# A nanobody against a fungal DUF427 domain

A tryptophan sits beside a proline in a loop of the target, a DUF427 domain-containing protein from Dikarya, and offers its broad ring to a binding nanobody. The structures and binding effects described here come from computation rather than experiment.

Target sequence: MSCATAKIGKTVLAKTDQWECVEGNVYFPRSSLQDSTGAFSLVKCDASTHCPWKGKASYYDIVIAETETVISEAAWYYEEPYKAAQNIKDYIAFYKNKVDVVVVVE

Starting nanobody: QVQLQESGGGLVQAGGSLRLSCAASGTSGIFIFMGWYRQAPGKEREFVATIESDGTIEYADSVKGRFTISRDNAKNTVYLQMNSLKPEDTAVYYCAVGLEDRGPEMYWGQGTQVTVSS

A model of the two together, with the target as the first chain:
Amino acid sequence: MSCATAKIGKTVLAKTDQWECVEGNVYFPRSSLQDSTGAFSLVKCDASTHCPWKGKASYYDIVIAETETVISEAAWYYEEPYKAAQNIKDYIAFYKNKVDVVVVVE
Amino acid sequence: QVQLQESGGGLVQAGGSLRLSCAASGTSGIFIFMGWYRQAPGKEREFVATIESDGTIEYADSVKGRFTISRDNAKNTVYLQMNSLKPEDTAVYYCAVGLEDRGPEMYWGQGTQVTVSS
Repeated sequence: MSCATAKIGKTVLAKTDQWECVEGNVYFPRSSLQDSTGAFSLVKCDASTHCPWKGKASYYDIVIAETETVISEAAWYYEEPYKAAQNIKDYIAFYKNKVDVVVVVE
Repeated sequence: QVQLQESGGGLVQAGGSLRLSCAASGTSGIFIFMGWYRQAPGKEREFVATIESDGTIEYADSVKGRFTISRDNAKNTVYLQMNSLKPEDTAVYYCAVGLEDRGPEMYWGQGTQVTVSS
């Protein structure tokens, strides 16, 4: 059974058995986010980047409630991706040097 | 910073072959991801082939069976062998590389023109 998990310490941000892998990054569906638990929040920030085939990426800071730690510009997503990247529309990806992303494929 | 040098483009008759090369340098970071993309005039840039550091390879459906991607980790170089070329393969071909810690951004080459005449 395959599973993708994103976490910071013991705080689980997302967990799913359905994800997309694009260019070595794991894209989590929004429904997999554990943001309703109050353990963390995603705060949209002003950062953006552009990819010629995916489109414009928007960014979140991650705030860990227990420690009040802010991990700046730690996640990105595409609101209006170009045609070839529609499979990751609104999915969330995390920087692997800021968030522990683990994929188990069976 | 990361520098990419592409070579191997040119003019070729339909049914012919070309081999593209792209040498990457300029960082101590690990090149997790190397790939080829192409853009024809008036069209969006599109994925052609990618190869990850663990050897995972992916091809666009339009090039499967005709193109072969490979990499030489000692030279930080990625290659694209293009066989059975068709006029619809005409485009500027871009090398792109990604580092493990760079998120959605990739480093892009300047591009090399491939023109396939009928």

Numbering runs sequentially along each chain and follows no antibody scheme. The tryptophan is the target's Trp53. The nanobody's framework meets it through Tyr37 and meets the adjacent Pro52 through Arg45 and Trp108. Binder Phe33, Tyr37 and Met106 surround target Glu23, while the CDR3 loop extends toward target Asn25, Trp76, Tyr95 and Asn97.

Each mutant carries one mutation in the nanobody and is compared with the parent sequence, the best design up to that point.

## CDR3 and CDR1 around the target's Glu23 and Trp76

Changing methionine 106 to tyrosine in CDR3 leaves predicted binding about the same, so the parent sequence stays. Like methionine, tyrosine lies against target Glu23, and it adds hydrogen bonds to Glu23, Trp53 and Lys54. Binder Asp101 loses its contact with target Asn97, however, which may offset the gain.

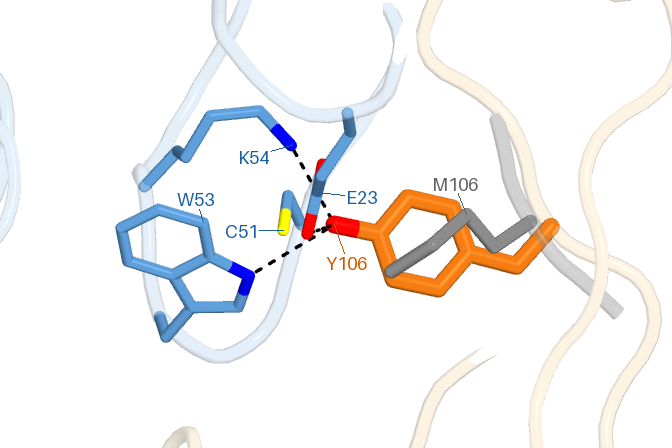
Methionine 106 to tyrosine, with the old side chain in gray, the new one in orange, and target Glu23, Cys51, Trp53 and Lys54 in blue. Throughout, dashed lines are the polar contacts of just the one model drawn; some don't hold up in repeat predictions, and the text doesn't count them.

With isoleucine 32 changed to glutamine in CDR1, the modelled interaction gets stronger, and this mutant becomes the parent sequence. Neither side chain holds a consistent contact with the target at this stage, so contacts do not explain the gain. A polar amide may suit the local surroundings better than a hydrocarbon.

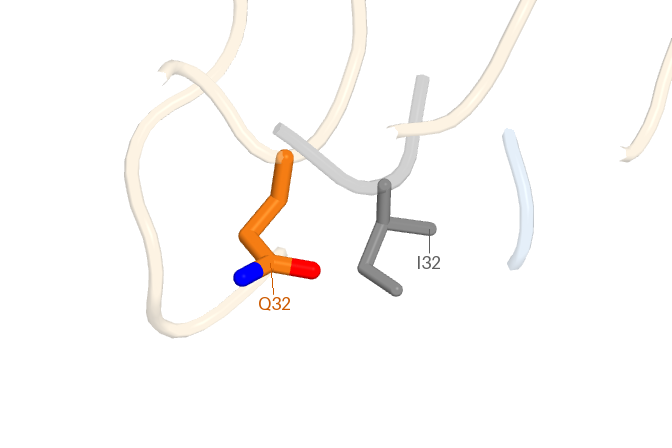
Close-up of isoleucine 32 to glutamine, with no target residue near enough to draw.

The proline 104 to threonine mutant is far less likely to bind, by the model. In the parent sequence this CDR3 proline rests against the rings of target Trp76 and Tyr95, whereas the mutant cannot be placed reliably on the target. Proline restricts its own backbone, so replacing it may cost both a nonpolar contact and the shape of the loop.

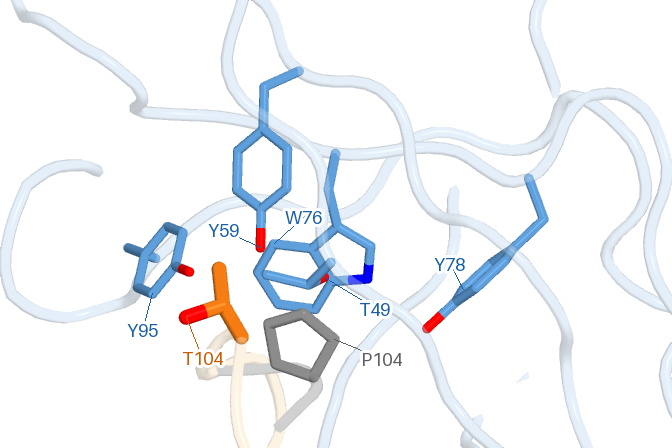
Proline 104 to threonine, overlaid on the earlier pose, near target Tyr59, Trp76 and Tyr95.

Proline 104 to tyrosine reduces predicted binding. The larger ring keeps target Trp76 and Tyr95 and also reaches Tyr59. Elsewhere, binder Gln32, Phe47 and Glu52 gain contacts, while Glu105 leaves target Thr49. The added aromatic surface apparently cannot replace proline's compact, rigid fit.

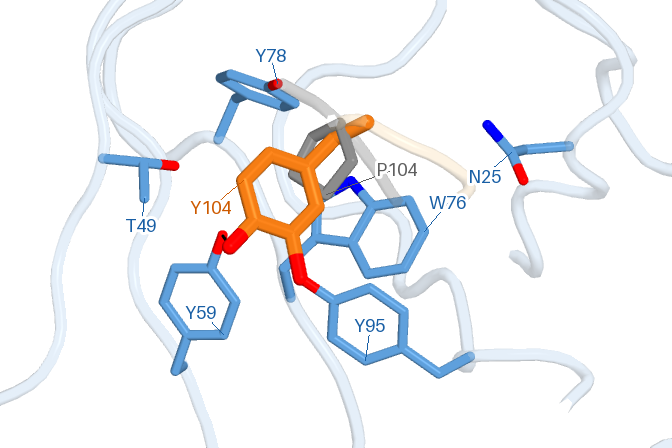
Proline 104 to tyrosine among target Thr49, Tyr59, Trp76 and Tyr95.

When methionine 106 goes to arginine, the modelled interaction gets weaker. A positive charge might seem a natural partner for target Glu23, but arginine hydrogen bonds to that residue's backbone and gives up the close packing that methionine provides. Packing seems to matter more here than opposite charge.

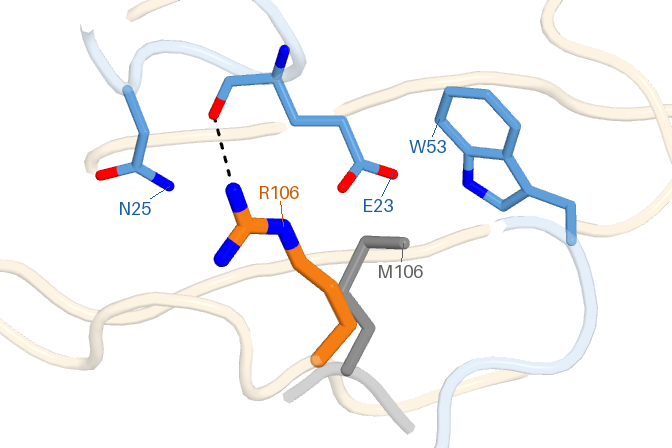
Methionine 106 to arginine beside target Glu23, Asn25 and Trp53.

Proline 104 to isoleucine ranks far worse, and the model finds no dependable arrangement for the complex. Isoleucine is nonpolar, so hydrophobicity alone seems insufficient against target Trp76 and Tyr95. Like threonine, it branches next to the backbone and lacks proline's ring.

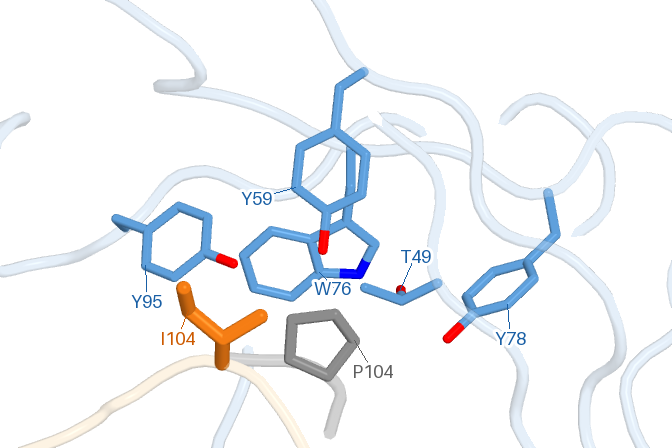
Proline 104 to isoleucine, superimposed on the earlier pose, near target Tyr59, Trp76 and Tyr95.

## The edges of the CDR loops

Glutamate 100 to lysine, in CDR3, improves predicted binding and joins Gln32 in the parent sequence. Neither the acid nor the base makes a lasting contact with the target. Elsewhere, binder Gln32 and Glu52 now hydrogen bond to the backbone of target Glu23 and Gly24, respectively, and binder Phe47 meets Trp53. The charge reversal probably acts indirectly, perhaps by changing how the loops settle.

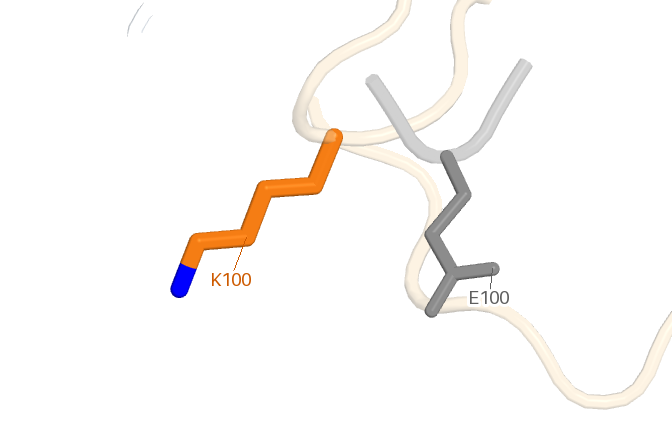
Close-up of glutamate 100 to lysine, with no target residue in drawing range.

Next door, aspartate 101 to asparagine makes the modelled interaction much weaker. The amide still touches target Asn97, but binder Gln32 loses Glu23 and Gly24, and Phe47 loses Trp53. Binder Glu44 and Trp108 pick up contacts with the target's Lys83 backbone and Trp53. Since the two side chains are nearly the same shape, the missing negative charge is a likely cause, perhaps because target Lys96 lies nearby.

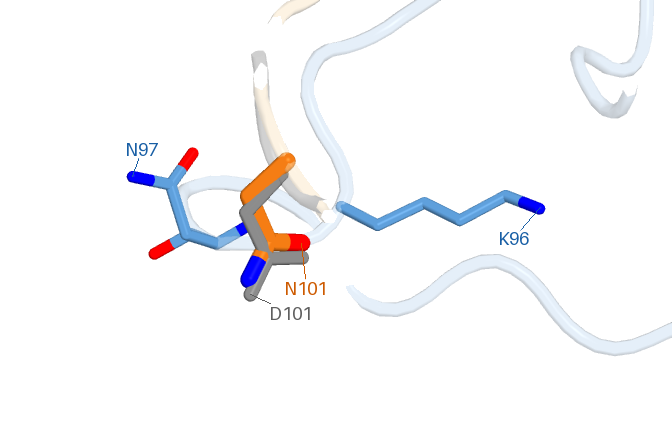
Aspartate 101 to asparagine beside target Lys96 and Asn97.

Predicted binding falls sharply with glycine 29 to serine in CDR1. Neither residue engages the target consistently, yet binder Gln32 and Glu52 lose contacts with target Gly24, even as Glu44 gains a hydrogen bond to the Lys83 backbone. Glycine allows backbone angles that other residues resist, and CDR1 may need that freedom.

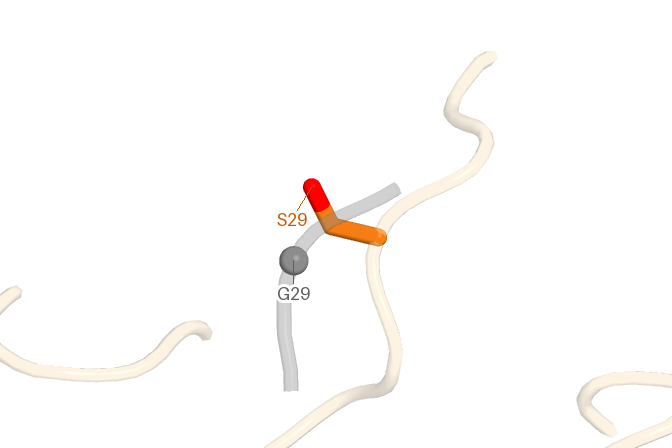
Close-up of glycine 29 to serine, with no target residue close enough to show.

The isoleucine 57 to leucine mutant, altered in CDR2, ranks better and becomes the parent sequence, retaining Gln32 and Lys100. The two isomers differ only in where they branch, and neither maintains contact with the target. The contacts offer no explanation for this result.

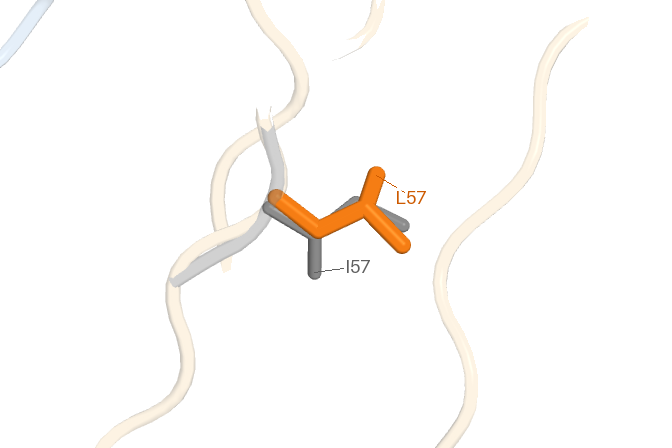
Close-up of isoleucine 57 to leucine, without any nearby target residue.

## CDR3 from Asp101 to Met106

Aspartate 101 to threonine greatly reduces predicted binding. Threonine preserves the contact with target Asn97, but binder Gln32 comes away from Glu23, Gly24 and Asn25, which it touches in the current parent sequence. As with asparagine, a neutral residue keeps the local contact while the interface loosens elsewhere.

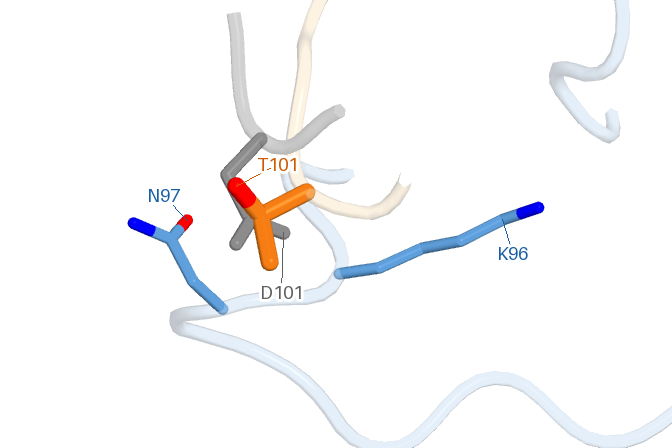
Aspartate 101 to threonine next to target Lys96 and Asn97.

Tried again in this newer parent sequence, proline 104 to tyrosine ranks far worse. Proline here leans on target Trp76, and the tyrosine mutant has no trustworthy pose. The penalty is larger than before, suggesting that the cost of a mutation depends on the rest of the sequence.

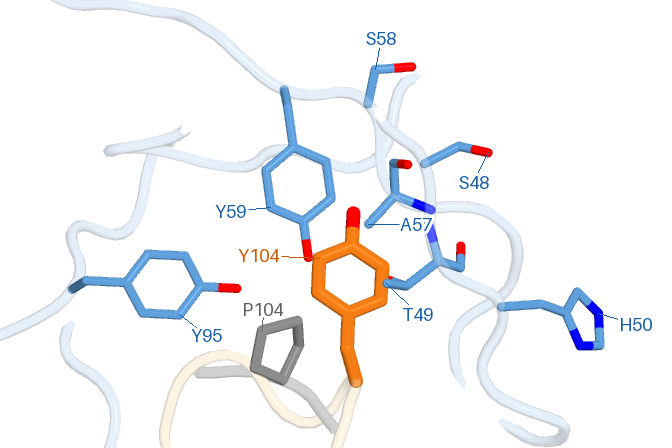
Proline 104 to tyrosine, overlaid on the earlier pose, near target Thr49, Tyr59 and Tyr95.

Methionine 106 to leucine gives a mutant that is less likely to bind, by the model. The shorter, branched side chain only grazes target Glu23, and binder Gln32 loses its hold on Glu23, Gly24 and Asn25. Binder Arg102 gains a hydrogen bond to the Glu23 backbone, and Glu105 touches target Thr49. Methionine and tyrosine both sit closely against Glu23, whereas arginine and leucine do not, which may explain the pattern at this position.

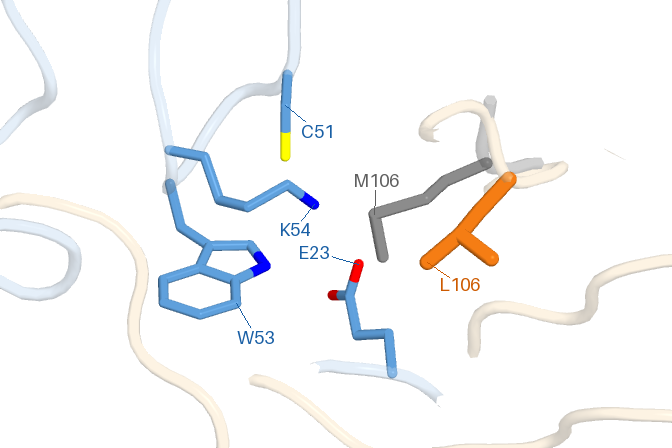
Methionine 106 to leucine near target Glu23, Cys51, Trp53 and Lys54.

The modelled interaction weakens when aspartate 101 changes to tyrosine. The ring reaches target Lys96 as well as Asn97, and that extra surface may be why the loss is smaller than with asparagine or threonine. All three replacements remove the carboxylate, which points to a preference for negative charge.

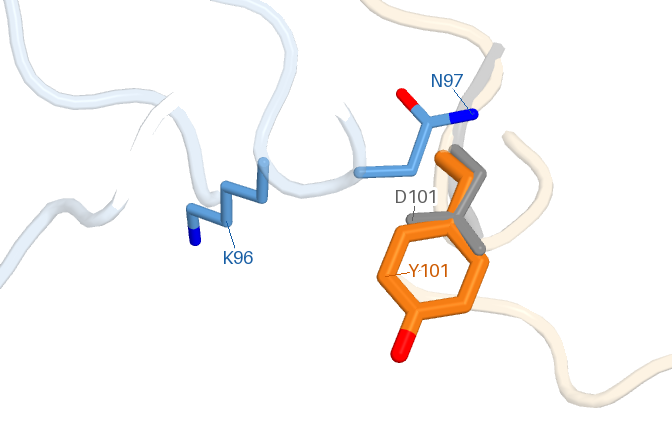
Aspartate 101 to tyrosine alongside target Lys96 and Asn97.

For glycine 103 to tyrosine, predicted binding is much reduced. Glycine's backbone hydrogen bonds to target Asn25. Tyrosine trades that bond for one to Tyr95, hydrogen bonds to Glu23 and Lys54, and presses against Glu23, Asn25 and Trp76. Binder Pro104 also reaches target Tyr59, while Gln32 leaves Gly24. Despite the added contacts, the bulky ring may force CDR3 out of a shape that glycine adopts easily.

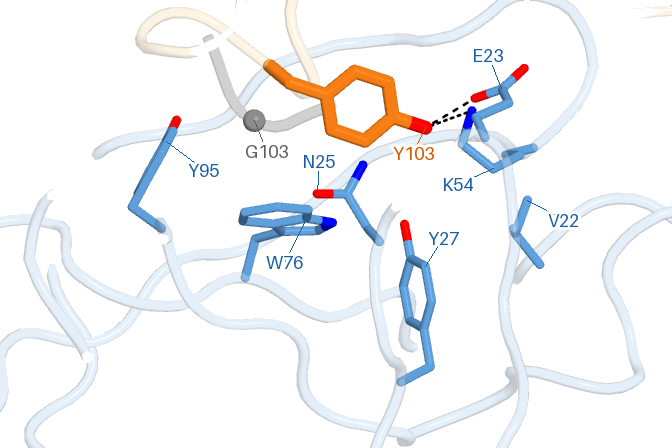
Glycine 103 to tyrosine among target Glu23, Asn25, Lys54, Trp76 and Tyr95.

Arginine 102 to tyrosine ranks far worse. Arginine only brushes target Tyr95, whereas tyrosine hydrogen bonds to the backbone of Glu23. Binder Gln32 loses its hydrogen bonds to that backbone and to Asn25, and Glu52 loses its bond to Gly24, although Asp101 and Glu105 gain contacts with target Lys96 and Thr49. The ring may be competing with Gln32 for the same stretch of target.

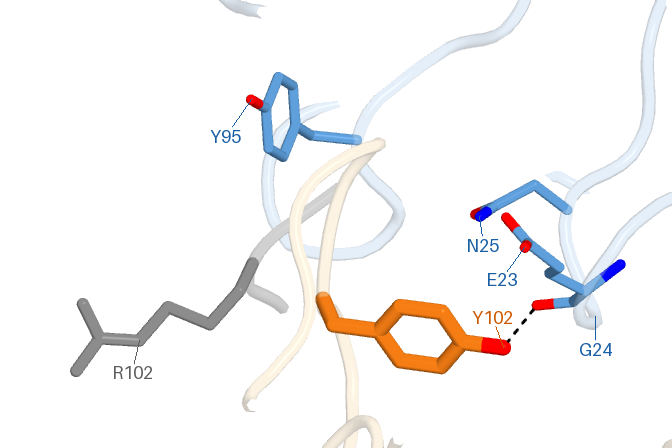
Arginine 102 to tyrosine near target Glu23, Gly24, Asn25 and Tyr95.

With arginine 102 changed to glycine, the modelled interaction gets weaker. Glycine makes only glancing contact with target Asn25 and Tyr95, so the contacts say little about why. Both replacements at this position remove a positive charge, and arginine may help organize CDR3 without gripping the target itself.

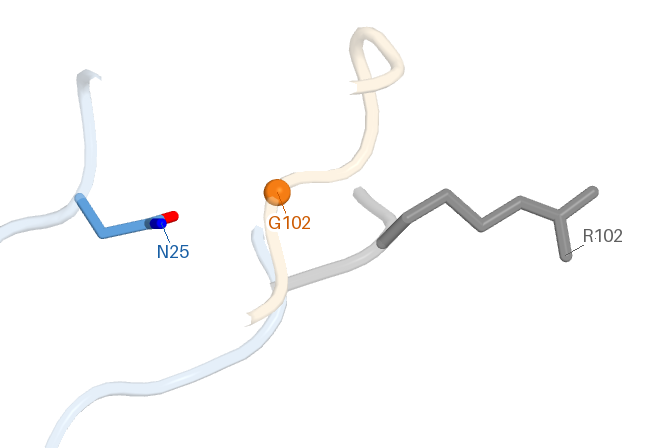
Arginine 102 to glycine near target Asn25, with the old binder overlaid on the new pose.

## The whole interface

The best design combines isoleucine 32 to glutamine, glutamate 100 to lysine and isoleucine 57 to leucine. It ranks far better than the starting nanobody, and its interface is predicted with confidence.

Final nanobody: QVQLQESGGGLVQAGGSLRLSCAASGTSGIFQFMGWYRQAPGKEREFVATIESDGTLEYADSVKGRFTISRDNAKNTVYLQMNSLKPEDTAVYYCAVGLKDRGPEMYWGQGTQVTVSS

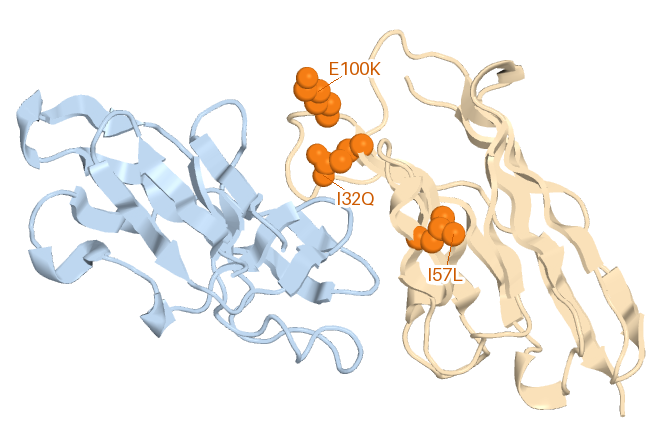
The final complex, with the target in pale blue, the binder in pale orange, and side chains that differ from the start as orange spheres.

The predictions favor a binder that covers the target's Pro52 and Trp53 with large side chains, here framework Tyr37, Arg45, Phe47 and Trp108, with Glu44 reaching target Tyr82 and Lys83. These positions were not mutated, so their roles rest on modelled contacts alone. Along the target's Glu23, Gly24 and Asn25, the favored design supplies hydrogen bonds from Gln32, Tyr37, Glu52 and the Gly103 backbone. It also flanks Glu23 with Phe33 and a close-fitting residue at 106, either methionine or tyrosine.

In CDR3, the predictions favor an acidic Asp101 beside target Lys96 and Asn97, followed by Arg102, a small Gly103 and a rigid Pro104 against target Trp76. Away from direct contact, they favor Gly29, Leu57 and Lys100. They argue against neutralizing position 101, putting arginine or leucine at 106, and adding aromatic bulk at 102 through 104, even where a larger side chain touches more of the target.